Engineer: How does a nanobody cover exposed aromatic and aliphatic side chains while accommodating the charges beside them? That is the problem on this largely helical face of a PIN domain-containing protein from Dyadobacter.

The target is: MSMIYFDTDVLVNFFVEQSREKHELAGRIYENASKKGSVFMSFLVLQELSFVLAKLNMPMSEVRDNVNALALLKPYSYQTGEYYRAVNLAERVGFQHFNDCLHTAISERHCDELITFNKADFSKIQLHTNLKITLL

The starting nanobody, numbered sequentially rather than by an antibody scheme, is: EVQLVESGGGVVQPGGSLRLSCAASGSIFSFNMMAWYRQAPGKQRELVALILRSGLIVSADSVKGRFTISRVNAKDTVYLQMNSLRPEDTALYYCYMRRVRGDGEYDYWGQGTLVTVSS

A model of the two together, with the target as the first chain:
Amino acid sequence: MSMIYFDTDVLVNFFVEQSREKHELAGRIYENASKKGSVFMSFLVLQELSFVLAKLNMPMSEVRDNVNALALLKPYSYQTGEYYRAVNLAERVGFQHFNDCLHTAISERHCDELITFNKADFSKIQLHTNLKITLL
Amino acid sequence: EVQLVESGGGVVQPGGSLRLSCAASGSIFSFNMMAWYRQAPGKQRELVALILRSGLIVSADSVKGRFTISRVNAKDTVYLQMNSLRPEDTALYYCYMRRVRGDGEYDYWGQGTLVTVSS
């Protein structure tokens, strides 16, 4: 079964139209993955999403409803092994990118692909992993 | 004064299909969430499937691959396509819609439509 890790910025563009093009693309990608049962969810993503949606001034109850809906996908809580792998990646690309390294480490163990709009950070991380990273 | 009206329930044999529909009366710009819940006799009401305004869909594990929630884009109508029906799908099916505003939350429930799966 192919599993896809959705980076937080993909879900932000899914819920909030900051760019029409990115919003529509995020929608199509999520819909296709959801139909196949391929959406992988982590609590790290939900944690970041909660913060970003609130920072974008989404009403409190709407943030709750959106993240609680995604919580129904039985999100994964990362383990110590993924933390140390993320440290290893961050030693190569910089600790300012630690959360992206952690997304990558989780994806390496549990997913076939990570999808992101963050070309700047993930193009660097991509050089240090065999994980398929799709830069949108 | 929003009212939700379900339709499409009925009696069907195992392996059969039904399509439930729910229309909201009144003029509402958008709902943040639309969903189908069900309640079998003697059991608690449970979520079947939901769809958020963004198009995000989540379905219960028990119906994954068999039931599909969808909505009409402009609107106030949500559907549940139910395929490969089983006796354990027998329940009263309720339409639910939620509207979130800066000043409050508004929940709307339909009266329910009965689905019976029996030979």

Analyst: All structures and binding effects here are predictions, not experimental findings. Initially, the binder's CDR2 covers a hydrophobic patch including target F14, F15, Y30, A69, L70 and L72. Binder R53, D61, R98 and E105 form salt bridges with target E62, K74, D65 and R64, respectively.

Engineer: What does V100T do in CDR3?

Analyst: Predicted affinity increases. Valine rests against target S61, whereas the similarly shaped threonine hydrogen-bonds to it, probably suiting this polar spot better. Binder N32 also gains a hydrogen bond to target D65. This design becomes the incumbent, the best so far and the basis for the next round.

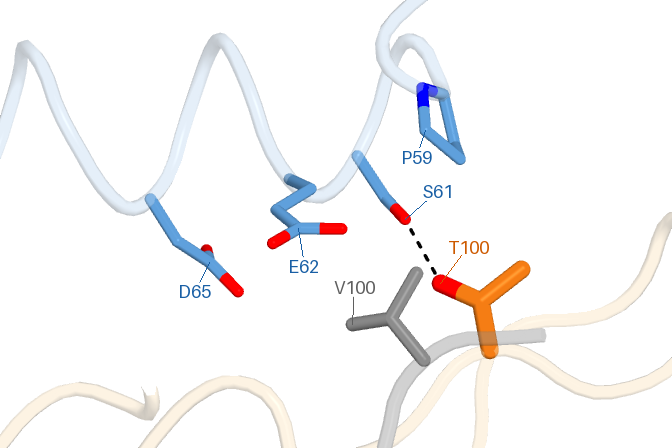
V100T near target S61, E62 and D65, with the old side chain gray, the new one orange and target residues blue. In every panel, a dashed line is a polar contact in that particular model; the text goes by what most predictions agree on, which may be fewer bonds.

Engineer: And L52V in CDR2?

Analyst: It is predicted to stabilize the complex and is kept. Leucine packs against target N66 and A69, while valine only grazes them and D65. Both new hydrogen bonds disappear, but binder S54 gains one to target N66, binder L56 reaches target A69, and binder L50 shifts from target A69 to L72. A smaller side chain may let its neighbors settle.

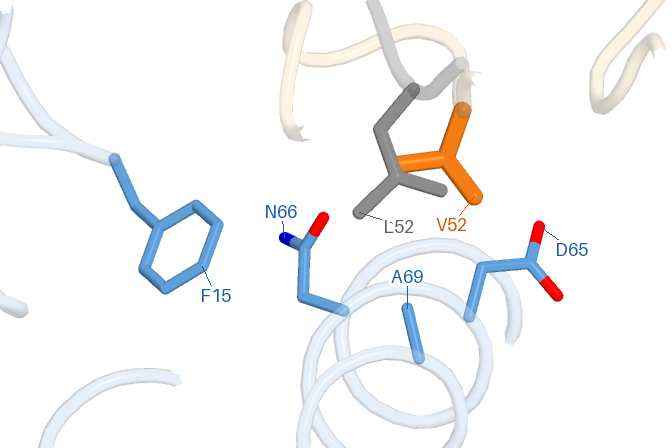
L52V with target F15, D65, N66 and A69.

Engineer: What about N32A in CDR1, V52L in CDR2, and R99T and D107E in CDR3?

Analyst: The combination is a poorer predicted binder and is dropped. Leucine presses more closely on target D65, N66 and A69, but the packing that binder L50 and L56 just gained is lost. Position 32 still only brushes the target, and 99 and 107 stay clear. Leucine is a plausible cause, though not isolated here.

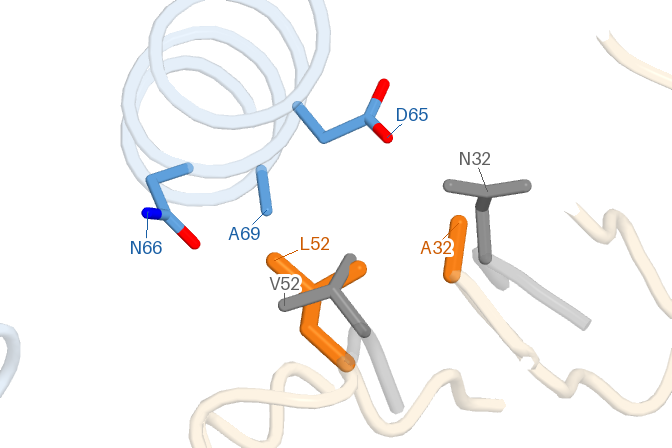
V52L and N32A with target D65, N66 and A69.

Engineer: How does S54M fare in CDR2?

Analyst: Predicted affinity decreases. Methionine keeps serine's contact with target F15 but cannot replace its hydrogen bond to N66, and binder L56 loses target A69. New hydrogen bonds from binder N32 to target S61 and D65 apparently do not compensate.

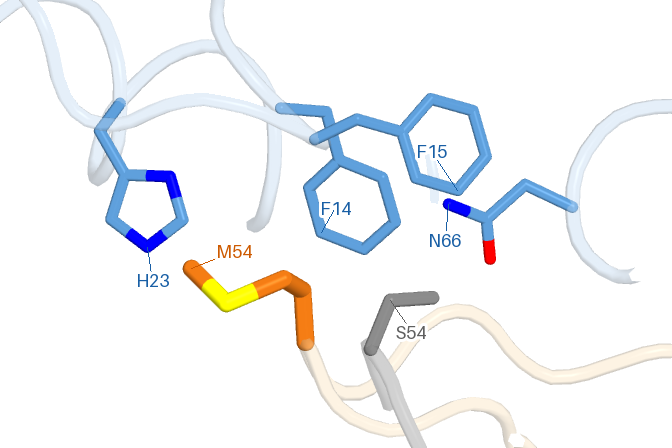
S54M with target F14, F15, H23 and N66.

Engineer: And G104D in CDR3?

Analyst: It is predicted to destabilize the complex. Neither residue touches the target consistently, so contacts offer no explanation. Losing glycine's backbone freedom is one possibility.

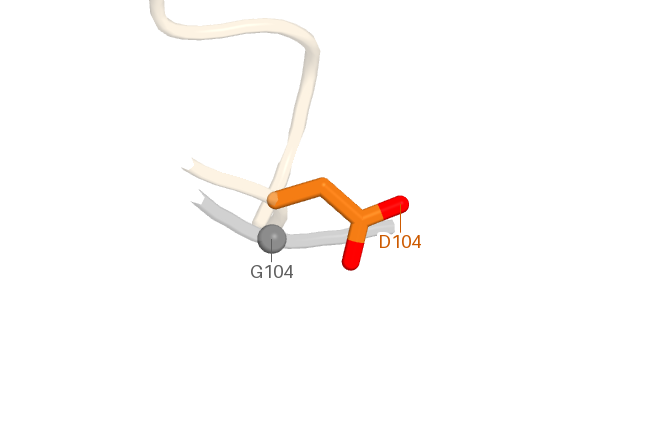
G104D, with no target residue near enough to draw.

Engineer: What follows from E105S next door?

Analyst: Predicted affinity is lower. Glutamate forms a salt bridge with target R64, which the short, neutral serine scarcely reaches. That loss seems to outweigh binder T100's renewed contact with target S61.

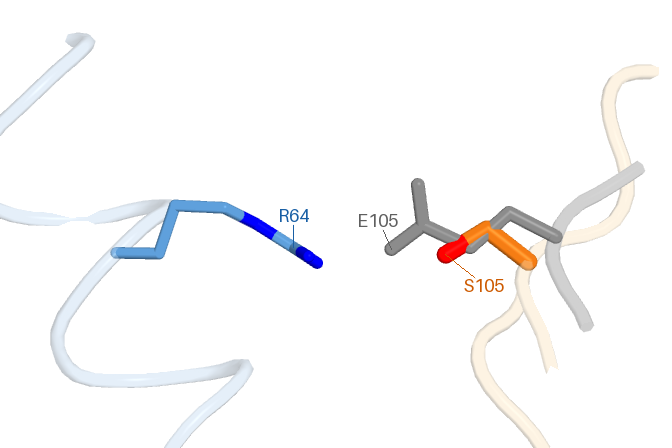
E105S with target R64.

Engineer: Back in CDR2, what about L56N?

Analyst: Predicted affinity decreases sharply. Leucine nestles among target F14, F15, Y30, A69 and L70, while asparagine yields no reliable binding arrangement. A polar amide is probably ill suited to that hydrophobic pocket.

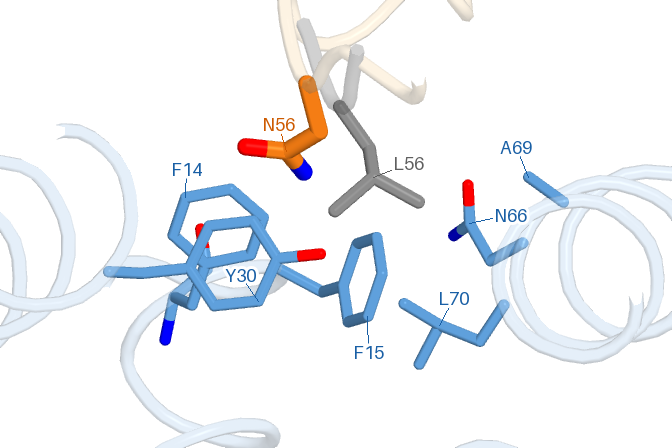
L56N with target F14, F15, Y30, A69 and L70.

Engineer: And L56M?

Analyst: It is a poorer predicted binder than the incumbent. Methionine retains the pocket contacts except target A69, although binder V58 gains target L73. Leucine's branched shape may fit better than a flexible, unbranched chain.

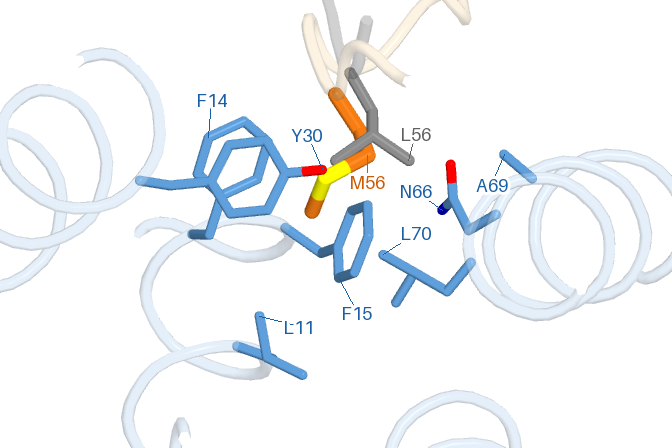
L56M with target F14, F15, Y30, A69 and L70.

Engineer: What does L50M do, also in CDR2?

Analyst: Predicted affinity is lower. Methionine keeps leucine's contact with target L72 and adds A69, so the contacts do not account for the decline. The incumbent stands.

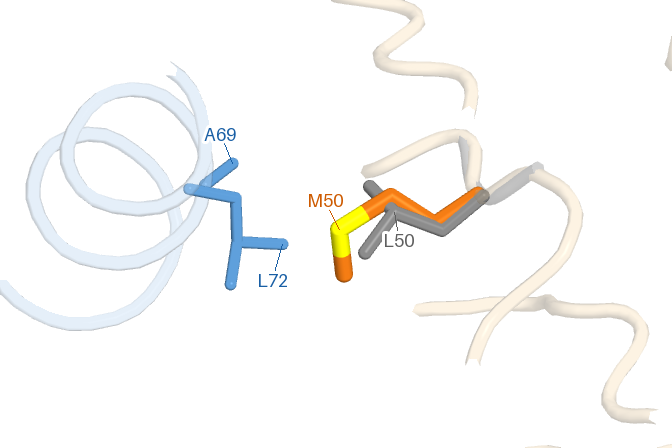
L50M with target A69 and L72.

Engineer: How about N32R, M33E and M34Q in CDR1, with I57A in CDR2?

Analyst: Predicted affinity is higher, making this the new incumbent. Where asparagine skims target D65, arginine forms a salt bridge, despite nearby target R64. Binder R98 loses its own bridge to target D65 and its unfavorable proximity to target R64, and binder E105's bridge also goes.

Binder positions 33 and 34 make no lasting contact, and 57 keeps its backbone hydrogen bond to target Y30. Binder L47, V52 and V58 gain packing against target L72, A69 and L73, respectively. That may explain the gain, but no single substitution can be credited.

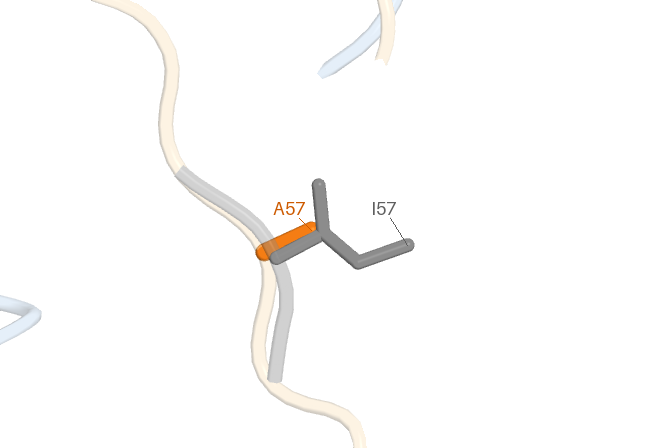
I57A, with no target residue near enough to draw.

Engineer: What does L56R do to this incumbent?

Analyst: It is predicted to destabilize the complex. Arginine hydrogen-bonds to the backbone of target F14 and H23 and still lies against F14 and F15, but gives up leucine's contacts with Y30, A69 and L70. Binder E33 also approaches the like-charged target D65. The new bonds seem a poor exchange for filling the pocket.

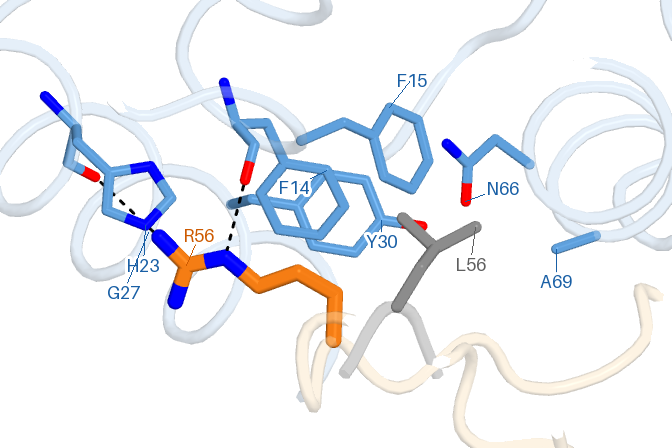
L56R with target F14, F15, H23 and Y30.

Engineer: And R32D in CDR1?

Analyst: Predicted affinity is essentially unchanged, so the incumbent stays. Aspartate hardly touches target D65, losing both arginine's salt bridge and its proximity to target R64. Binder R98 resumes both interactions, which may explain the tolerance.

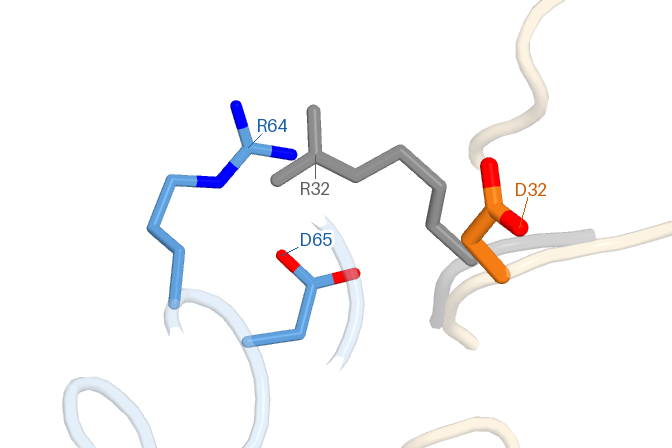
R32D with target R64 and D65.

Engineer: What about L50Y?

Analyst: It is a much poorer predicted binder. Tyrosine adds target A69 to leucine's contact with L72, but in the binder's framework L47 loses target L72 and K64 loses target G37. The bulky ring may push the framework away.

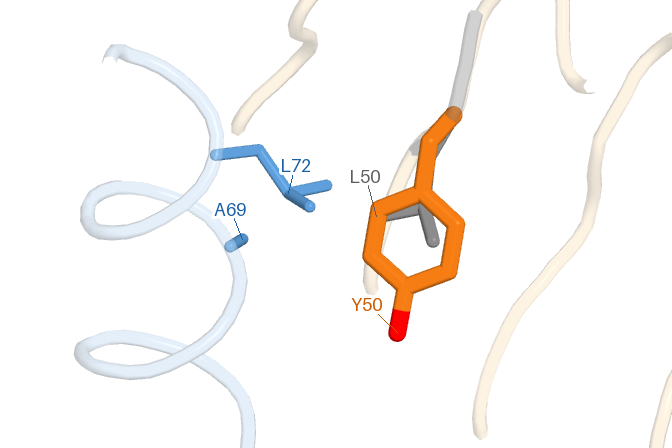
L50Y with target A69 and L72.

Engineer: How do R32D, A57I, G104R and D107E fare together?

Analyst: Predicted affinity decreases. Binder D32 sits near the like-charged target D65, whose salt bridge passes to binder R98. Positions 104 and 107 stay clear. Binder I57 adds a backbone hydrogen bond to target S34, and binder G65 one to target K35. However, binder L47 loses target L72, and binder V52 loses target D65 and A69. Lost packing may matter more, though no substitution can be singled out.

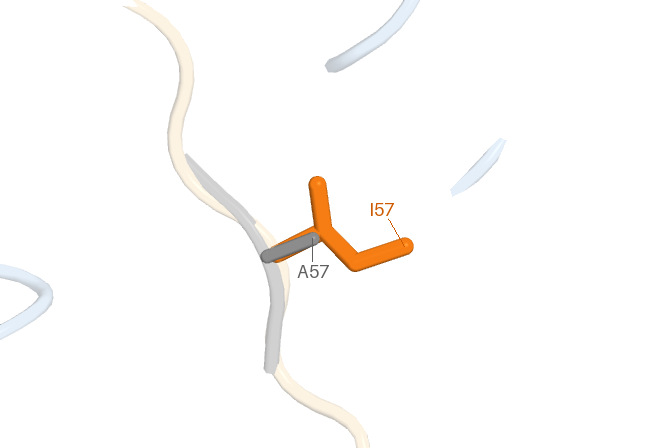
A57I, with no target residue near enough to draw.

Engineer: And R32F with V52F, L56Q and V58N?

Analyst: They are predicted to destabilize the complex greatly. The binder adopts a different pose, with F32 making no consistent contact. Binder F52 and Q56 move from the hydrophobic patch to the area of target T129 and N130, and binder N58 trades packing on target L72 and L73 for a hydrogen bond to the backbone of L127. Making two hydrophobic anchors polar may contribute.

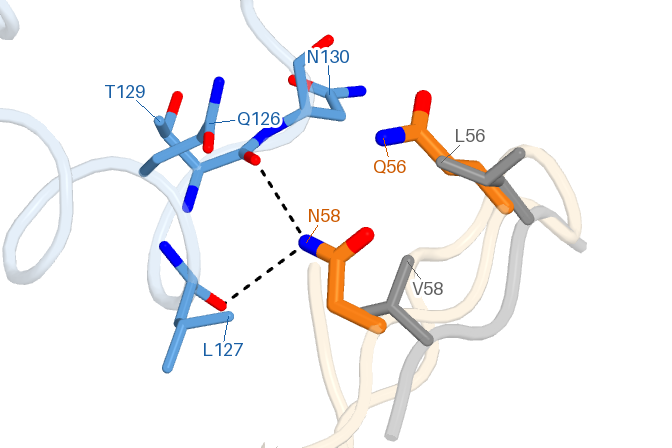
L56Q and V58N with target Q126, L127, T129 and N130, the old binder overlaid on the new pose.

Engineer: What about F29S and R32N in CDR1, with A57I and R99Y?

Analyst: Predicted affinity is lower. Positions 29 and 99 remain out of contact, binder N32 just grazes target S61 and D65, and binder R98 takes over the salt bridge. Position 57 keeps its backbone bond to target Y30. Binder L47 and V52 lose the same packing as in the earlier round containing A57I, which implicates isoleucine without isolating it.

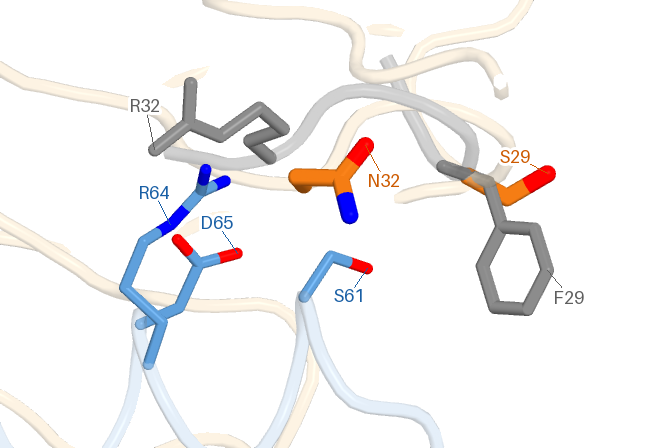
R32N and F29S with target S61, R64 and D65.

Engineer: And L56F?

Analyst: Predicted affinity decreases steeply. Phenylalanine touches the same pocket residues as leucine, but binder V52 loses target A69 and binder E33 nears target D65, even as binder E105 regains its bridge to target R64. These shifts hardly explain so large a drop; the rigid ring may fit poorly.

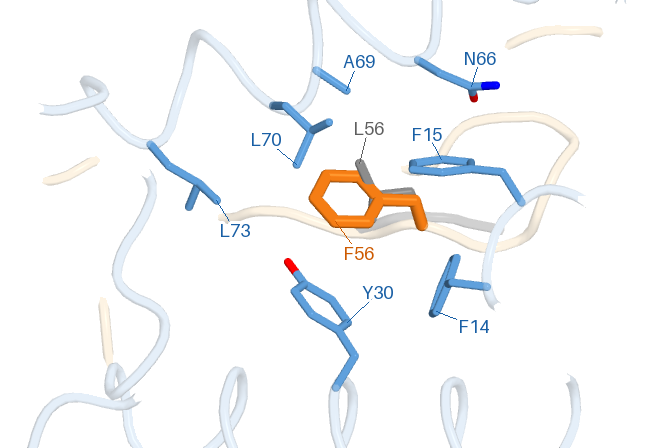
L56F with target F14, F15, Y30, A69, L70 and L73.

Engineer: Which design is best overall?

Analyst: The incumbent carrying V100T, L52V, N32R, M33E, M34Q and I57A. Its predicted affinity is much higher than the starting nanobody's, and its interface is modelled with confidence.

Its sequence is: EVQLVESGGGVVQPGGSLRLSCAASGSIFSFREQAWYRQAPGKQRELVALIVRSGLAVSADSVKGRFTISRVNAKDTVYLQMNSLRPEDTALYYCYMRRTRGDGEYDYWGQGTLVTVSS

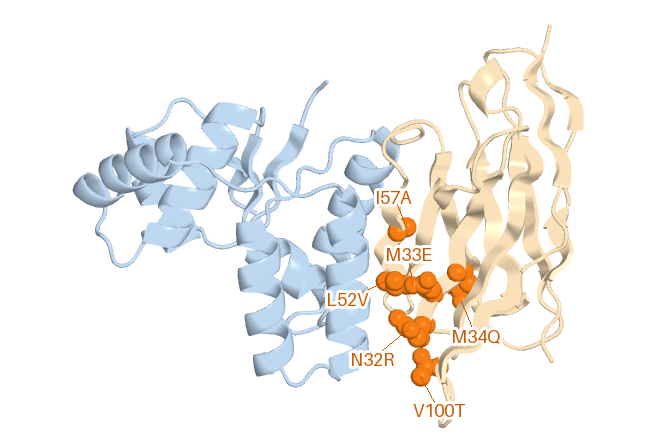
The final complex, target pale blue and binder pale orange, with side chains that differ from the start as orange spheres.

Engineer: What does this target want from a binder?

Analyst: The predictions favor a closely fitted hydrophobic CDR2. Leucine at binder 56 suits the pocket of target F14, F15, Y30, A69 and L70 better than every alternative tried. Binder L47, L50 and V58 cover target L72, with V58 also reaching L73. Small side chains are favored at binder 52 and 54: valine beside target A69, and serine bonding to target N66.

Around that core, the preferred design pairs binder R53 with target E62, binder D61 with target K74, and an arginine with target D65, a role that binder 32 or 98 can apparently fill. The predictions argue against polar or charged residues at binder 56, and against methionine or aromatic rings at 50 and 56, even when these preserve or add contacts.